Designing an antibody Fv against a Bacteroidota acylphosphatase

Target sequence: MMRWRITIYGRVQGVFYRKSTQQKARQLGLVGWVMNRPDGSVLAEIQGTEELLQEMVDWCWQGPPACDVIKIEKTEVPVEPSEAFEIRI

Starting design: VH: EVQLLESGGDLIQPGGSLRLSCAASGVTISDYAMSWVRQAPGKGLEWVSIIYKADYTRYADSVKGRFTISRDNSKNTLYLQMHSLRAEDTAVYYCARIDKGKALGVWGKGTTVTVSS VL: DIVMTQSPSFLSASVGDRVTITCRASQGINNALAWYQQKPGKAPKLLIQAASSLQSGVPSRFSGSGSGTEFTLTISSLQPEDFATYYCQQYFSSPYTFGQGTKVEIK

The two are predicted to dock like this:
Amino acid sequence: MMRWRITIYGRVQGVFYRKSTQQKARQLGLVGWVMNRPDGSVLAEIQGTEELLQEMVDWCWQGPPACDVIKIEKTEVPVEPSEAFEIRI
Amino acid sequence: EVQLLESGGDLIQPGGSLRLSCAASGVTISDYAMSWVRQAPGKGLEWVSIIYKADYTRYADSVKGRFTISRDNSKNTLYLQMHSLRAEDTAVYYCARIDKGKALGVWGKGTTVTVSS
Amino acid sequence: DIVMTQSPSFLSASVGDRVTITCRASQGINNALAWYQQKPGKAPKLLIQAASSLQSGVPSRFSGSGSGTEFTLTISSLQPEDFATYYCQQYFSSPYTFGQGTKVEIK
């Protein structure tokens, strides 16, 4: 069980990125959250097995049709109790 | 006008290696994700690989560990390096540009790879 | 992997007919669905992306609909130049799988 903090850069706000991220994370059985940042990036924390976290990052490069991802930064963070994958404001 | 032109297809024995090239004109390929798709004789389309911006790559399971997608932005050229070729890799190989909407909006003419024992 | 199943695999129709091809995904893909046309000896051509967005230069007789798991491509009045094989593709999650194809013949 691992937890990653990822920051997704590009045209990723106003394109349903957070909703699509929540949908994919729930399909994979991941917990955590996703939010928009003031700098235009999307920030998420994803928690699950390393294999599923890697699959989630792979999906984040694709994203929803209207997005344009140019960079993703990833760091490992401590595991936290969480029951769901939510959009955070 | 955007054009993609594949080359490097050949007849080769199983276990051999080939490198396919895709020369692009009318577009800067570093601005887009790029993909390889193949079609075996008489068969449907099969996605092979994608290279995203910042050169993040993904592969179909059937080619993982044997094929490498790459690009040289200074030559505006996409590559597919193929190793350990098998008979089932026989196909026309297309390079394609990923449109803004994420579909494959521009396709090359294809280059034919034949792997026969 | 998300399996894409097209129906029918083959159809024969007359000029002027309305033709409908269906594509079903084994799990939800939202609207991340494209339709391609491929004529014999040629590369595929993108017709529709995002399930329903018609590409520039594609005749308005082509339309797409659906979301989630069920999608259709419709040709409202079949023309002689529409003889081709049609493929759907999902691009929601890798591997970005294609349907098996639908060959359309003109009577």

The site on the acylphosphatase comprised helical residues (S20, Q23, K24, Q27, Q54, D58, W59, W61, Q62), a loop (G63, P64, P65, C67) and a strand (D68, V69, I70). Target residues appear without a prefix, while H: and L: mark the antibody's heavy and light chains, each numbered sequentially. All structures and outcomes came from computer prediction, and none was measured.

1. The first design changed Y to Q at position L:91, in CDR-L3. The tyrosine had rested against P65 and hydrogen-bonded to Q62 through its backbone. The variant was predicted to bind more avidly than the starting design and became the current lead. Glutamine kept the backbone bond but left P65. H:G101 gained a backbone-to-backbone bond with P65, and H:K102 lost its bond to P64 while settling against Q62. Removing the ring may have let CDR-H3 fit the target loop better.

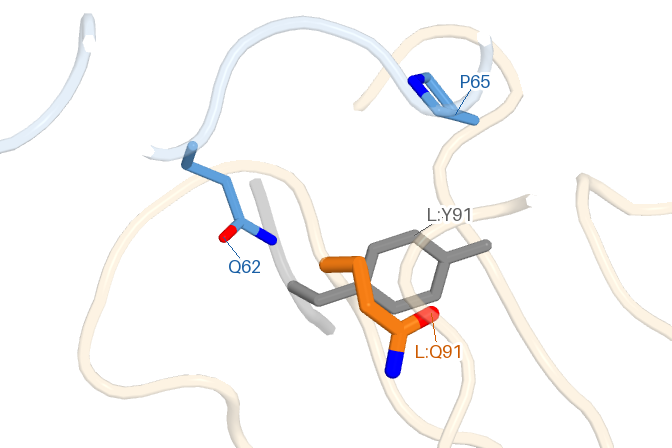
Y to Q at position L:91 beside Q62 and P65, with the old side chain gray, the new one orange and target residues blue. Only one of the repeated predictions is pictured each time, with dashes for its possible hydrogen bonds; only those that persist from model to model count as bonds in the text.

2. Next came Y to E at position H:56, in CDR-H2, where the tyrosine hydrogen-bonded to Q54 and D58 and lay against D58 and W61. Relative to the current lead, the mutation seemed to strongly disfavor complex formation. Glutamate retained only the W61 contact. It probably suffered both from losing the ring and from bringing negative charge near D58.

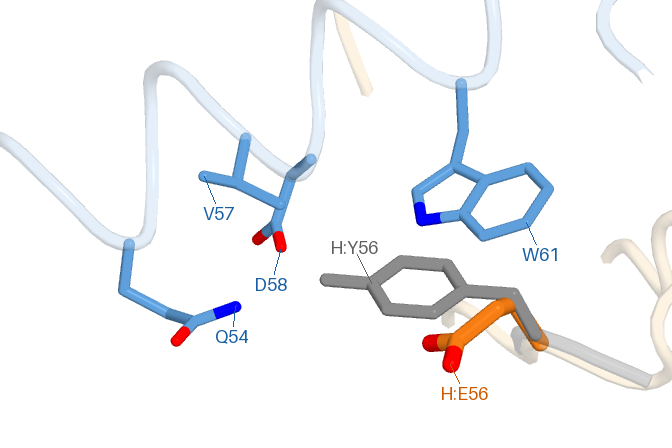
Y to E at position H:56, with Q54, D58 and W61.

3. This design paired K to E at position H:102 with N to L at position L:30. The lysine, in CDR-H3, bonded to the backbone of Q62 and C67 and lay along both and P65; the asparagine, in CDR-L1, bonded to Q23. With both in place, predicted binding fell sharply, and no reliable pose emerged. Neither new side chain can donate a hydrogen bond, a plausible cause, though their effects could not be separated.

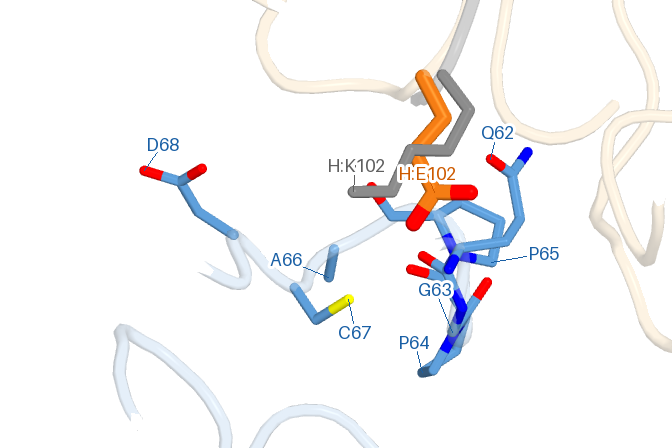
K to E at position H:102, overlaid on the earlier pose near Q62, P65 and C67.

4. Two CDR-H2 mutations came together: Y to H at position H:56 and R to N at position H:58. The tyrosine contacted Q54, D58 and W61, and the arginine formed a salt bridge with D58. The variant was predicted to bind more avidly and became the current lead, carrying both mutations forward. Histidine hydrogen-bonded to D58 and W61 while still lying against W61, asparagine only grazed D58, and L:F92 gained contact with Q23. A compact polar ring may suit this spot, but neither mutation could be credited alone.

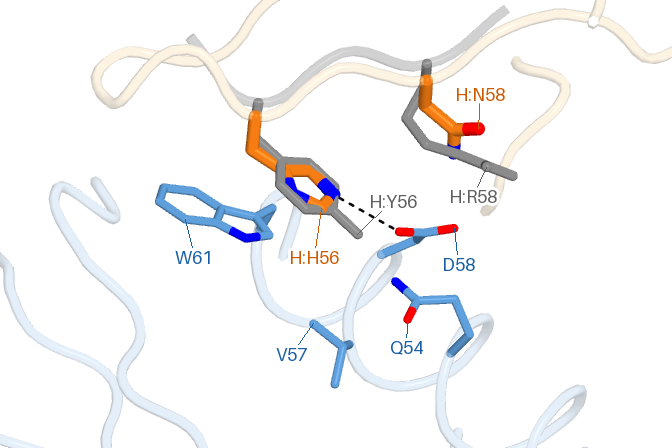
Y to H at position H:56 and R to N at position H:58, with Q54, D58 and W61.

5. Here N to E at position H:58 accompanied S to D at position L:93. The asparagine had just brushed D58, and the serine hydrogen-bonded to K24. The pair seemed to disfavor complex formation relative to the current lead. Aspartate made a salt bridge with K24, but glutamate sat against the like-charged D58, and the bonds from H:H56 to W61 and L:Y96 to Q62 disappeared. Repulsion may have outweighed the new attraction.

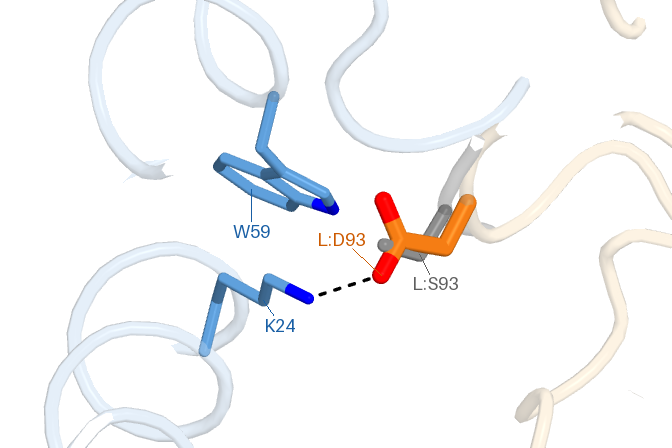
S to D at position L:93, with K24 and W59.

6. The next design combined Y to E at position H:52 with G to K at position H:101. The tyrosine lay against W61 and Q62 and hydrogen-bonded to Q62; the glycine made the backbone bond with P65. With these mutations, computed binding dropped steeply. The complex could not be modelled with confidence, so lost aromatic packing and crowding at the glycine both remained possible causes.

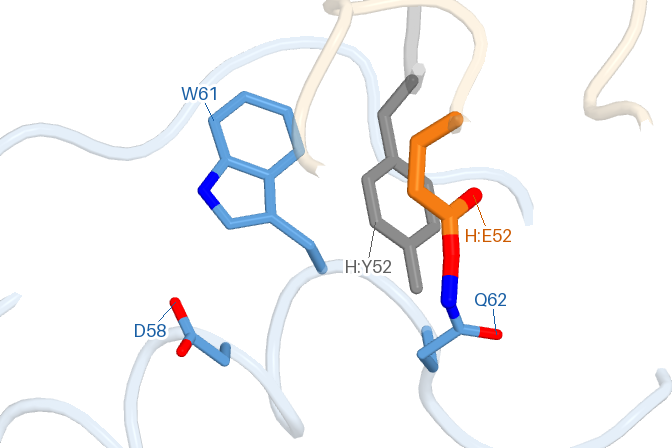
Y to E at position H:52, with D58, W61 and Q62.

7. A single mutation, S to N at position L:93, replaced the serine bonded to K24. The variant was expected to bind about as well as the current lead and was not kept. Asparagine also bonded to K24, although L:F92 lost contact with Q23. Either small polar side chain apparently served the lysine.

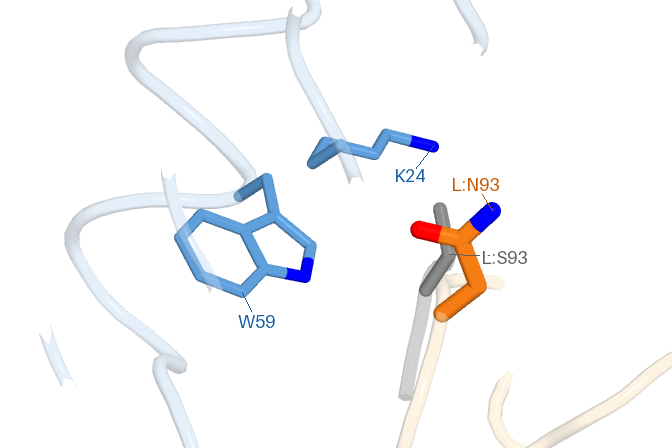
S to N at position L:93, with K24 and W59.

8. The mutation K to Y at position H:102 replaced the lysine that ran along P65 and bonded to the Q62 and C67 backbone. It seemed to weigh heavily against complex formation, and no dependable pose was found. A rigid, neutral ring probably could not imitate a flexible chain delivering a charged amine to backbone carbonyls.

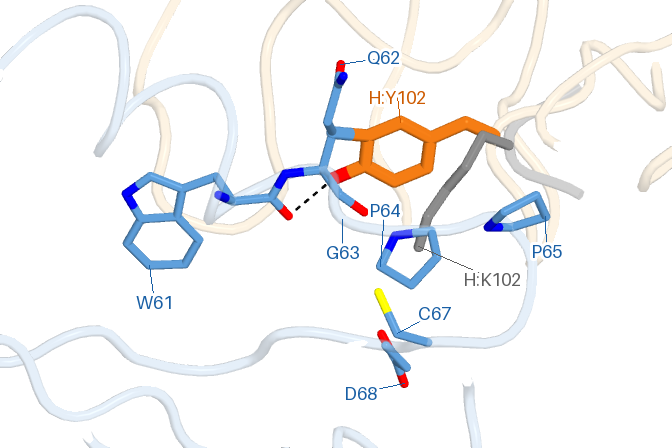
K to Y at position H:102, with Q62, P65 and C67.

9. This design joined A to D at position L:50, in CDR-L2, with F to I at position L:92. The alanine scarcely reached P65; the phenylalanine lay against Q23 and bonded through its backbone to W59. With both in place, predicted binding fell. The antibody adopted another pose, with aspartate hydrogen-bonded to Q27 and isoleucine against L28. These contacts apparently did not make up for the old arrangement, and neither mutation could be singled out.

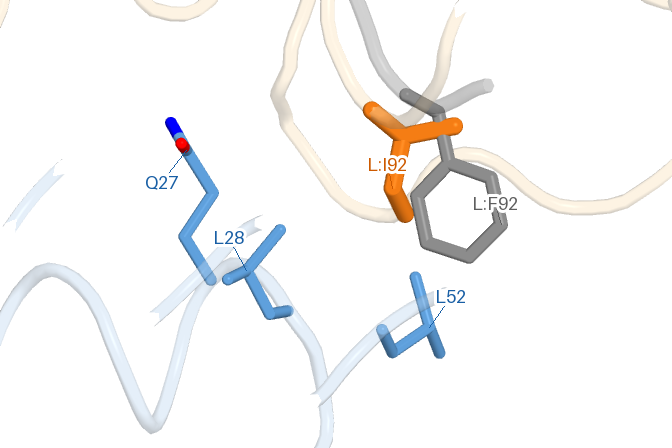
F to I at position L:92 near Q27 and L28, with the old binder overlaid on the new pose.

10. The mutation Y to L at position H:52 removed the ring that met W61 and Q62 and the hydrogen bond to Q62. The variant was predicted to bind far less avidly than the current lead. Leucine touched only W61, and H:K102 and L:Q91 also lost their bonds to Q62, despite new light-chain contacts with S20 and W59. The tyrosine likely helped organize the network around Q62.

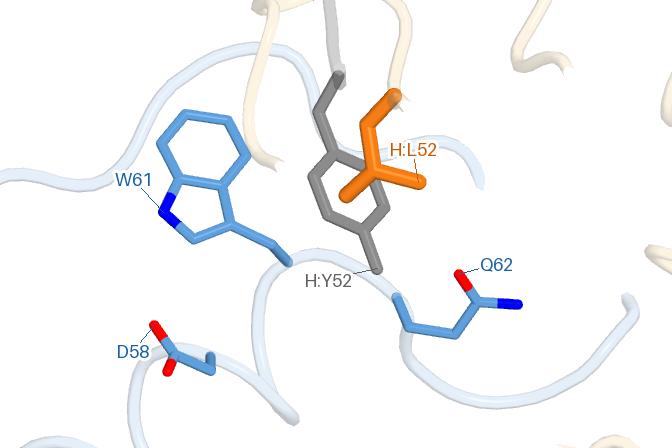
Y to L at position H:52, with D58, W61 and Q62.

11. Next, N to D at position L:31 came with F to V at position L:92. The asparagine lay at the fringe of P65, while the phenylalanine contacted Q23 and, by its backbone, W59. The pair seemed to disfavor complex formation. Aspartate remained marginal, and valine kept the W59 bond but no longer reached Q23. Lost ring packing was a plausible cause, though the added charge may have contributed.

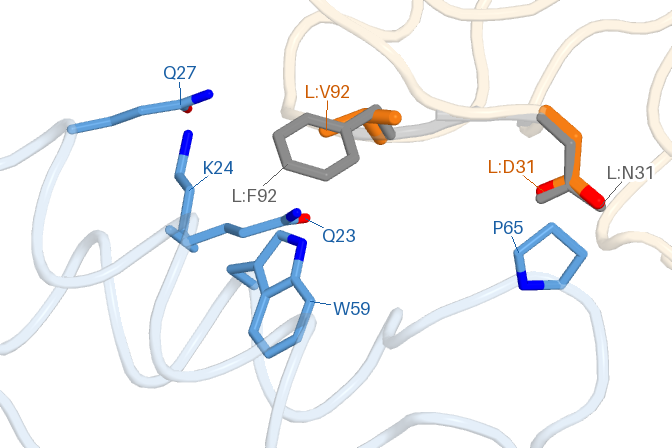
N to D at position L:31 and F to V at position L:92, with Q23, W59 and P65.

12. The mutation K to N at position H:53 replaced the lysine salt-bridged to D68. With it in place, modelled binding declined. Asparagine bonded to the V69 backbone and rested on I70, but these neutral contacts were evidently worth less than the charge pair.

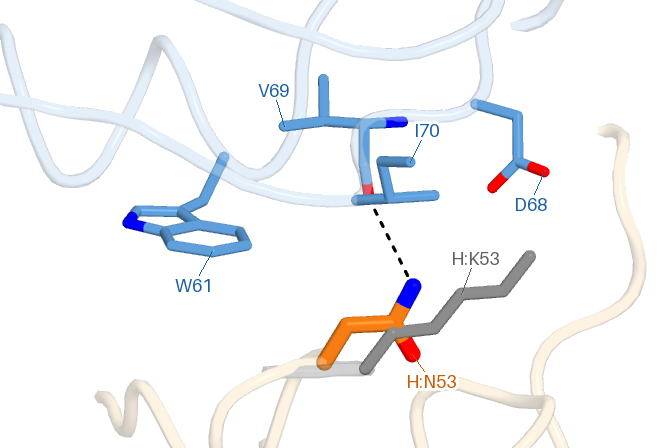
K to N at position H:53, with D68, V69 and I70.

13. This design changed H to L at position H:56, where histidine lay against W61 and hydrogen-bonded to it and D58. The variant was expected to bind far less avidly than the current lead. Leucine touched both residues without bonding to either, and H:Y52 lost its bond to Q62. New bonds to P64, Q23 and S20 elsewhere did not compensate, suggesting that nonpolar bulk alone was insufficient here.

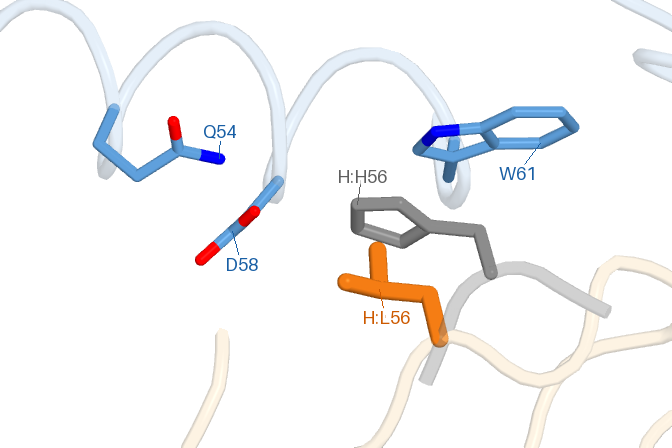
H to L at position H:56, with Q54, D58 and W61.

14. Here H to Q at position H:56 was paired with F to Y at position L:92. The histidine bonded to D58 and W61, and the phenylalanine contacted Q23 and W59. Together the mutations seemed to disfavor complex formation. Glutamine touched W61 but made neither hydrogen bond; tyrosine lay against K24 and kept the backbone bond to W59. The missing histidine bonds were the likelier cause, though this design alone could not show it.

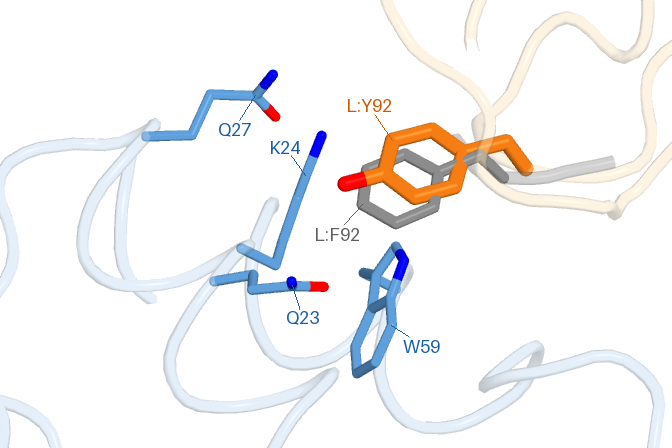
F to Y at position L:92, with Q23, K24 and W59.

15. The mutation K to R at position H:102 exchanged the lysine bonded to the Q62 and C67 backbone for another cation. With it in place, predicted binding fell sharply. Arginine still lay along Q62 and P65 but formed neither bond. Charge alone was apparently not enough; the broad guanidinium probably fitted poorly where lysine's compact amine had sat.

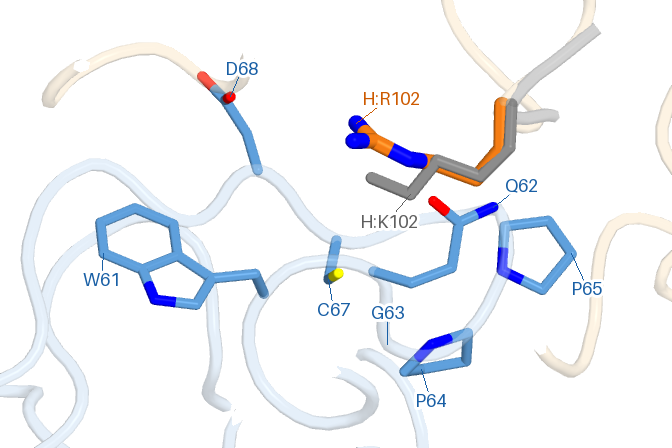
K to R at position H:102, with Q62, P65 and C67.

16. The mutation F to Y at position L:92 was then made alone, on the residue that lay against Q23 and bonded to W59. The variant was predicted to bind about as well as the current lead, which stayed in place. Tyrosine kept the backbone bond and rested on Q27. Either ring seemed acceptable, pointing to glutamine at H:56 as the liability in design 14.

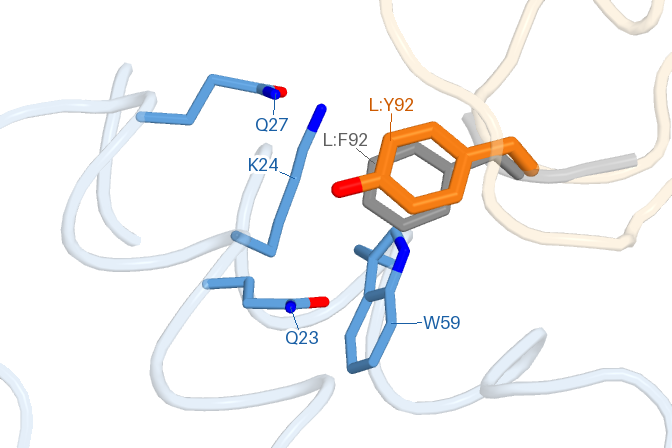
F to Y at position L:92, with Q23, Q27 and W59.

17. The mutation G to W at position H:101 altered the residue whose backbone bonded to that of P65. Relative to the current lead, it seemed to disfavor complex formation. Tryptophan covered P65 and A66, but the backbone bond vanished, and H:K102 traded its bond to Q62 for bonds to P64 and P65. The added bulk probably shifted CDR-H3 along the target loop.

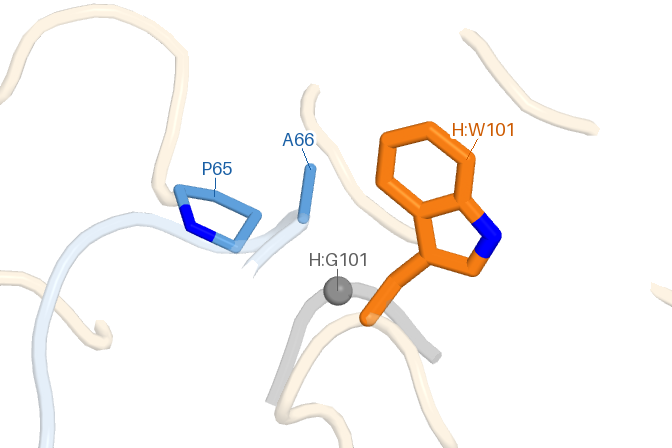
G to W at position H:101, with P65 and A66.

18. This design combined A to I at position H:54 with K to S at position H:102. The alanine touched W61, and the lysine bonded to the Q62 and C67 backbone. With both in place, computed binding dropped steeply, leaving no trustworthy pose. Serine was probably too short to reach those carbonyls, although isoleucine might also have crowded W61.

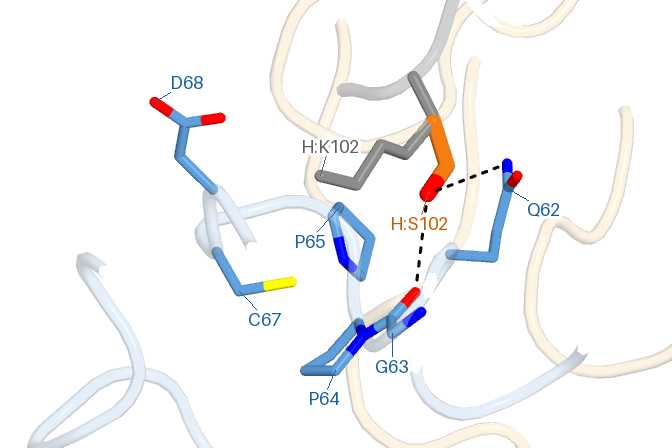
K to S at position H:102, with Q62, P65 and C67.

The best design overall was design 4, which carried Y to Q at position L:91, Y to H at position H:56 and R to N at position H:58. It was predicted to bind far better than the starting design, with a confidently modelled interface.

Final design: VH: EVQLLESGGDLIQPGGSLRLSCAASGVTISDYAMSWVRQAPGKGLEWVSIIYKADHTNYADSVKGRFTISRDNSKNTLYLQMHSLRAEDTAVYYCARIDKGKALGVWGKGTTVTVSS VL: DIVMTQSPSFLSASVGDRVTITCRASQGINNALAWYQQKPGKAPKLLIQAASSLQSGVPSRFSGSGSGTEFTLTISSLQPEDFATYYCQQQFSSPYTFGQGTKVEIK

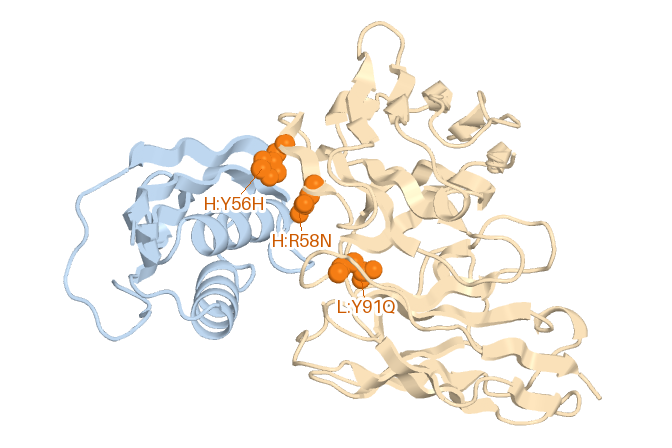
The final complex, with the target pale blue, the binder pale orange and side chains that differ from the start as orange spheres.

The predictions favored an interface carried by CDR-H2 and CDR-H3 around D58, W61, Q62 and the adjoining loop. They called for lysine at H:102 to reach the backbone, with even arginine failing to substitute, and for glycine beside it at H:101. They preferred tyrosine at H:52 to engage W61 and Q62, lysine at H:53 opposite D68, and a hydrogen-bonding ring at H:56, best as histidine alongside asparagine at H:58.

On the light chain, they favored glutamine over tyrosine at L:91, an aromatic ring at L:92, and serine or asparagine at L:93 facing K24. They argued against acidic side chains near D58, purely aliphatic replacements for the polar rings at H:52 and H:56, and added bulk at H:101 that disturbed the backbone bonds to the target loop.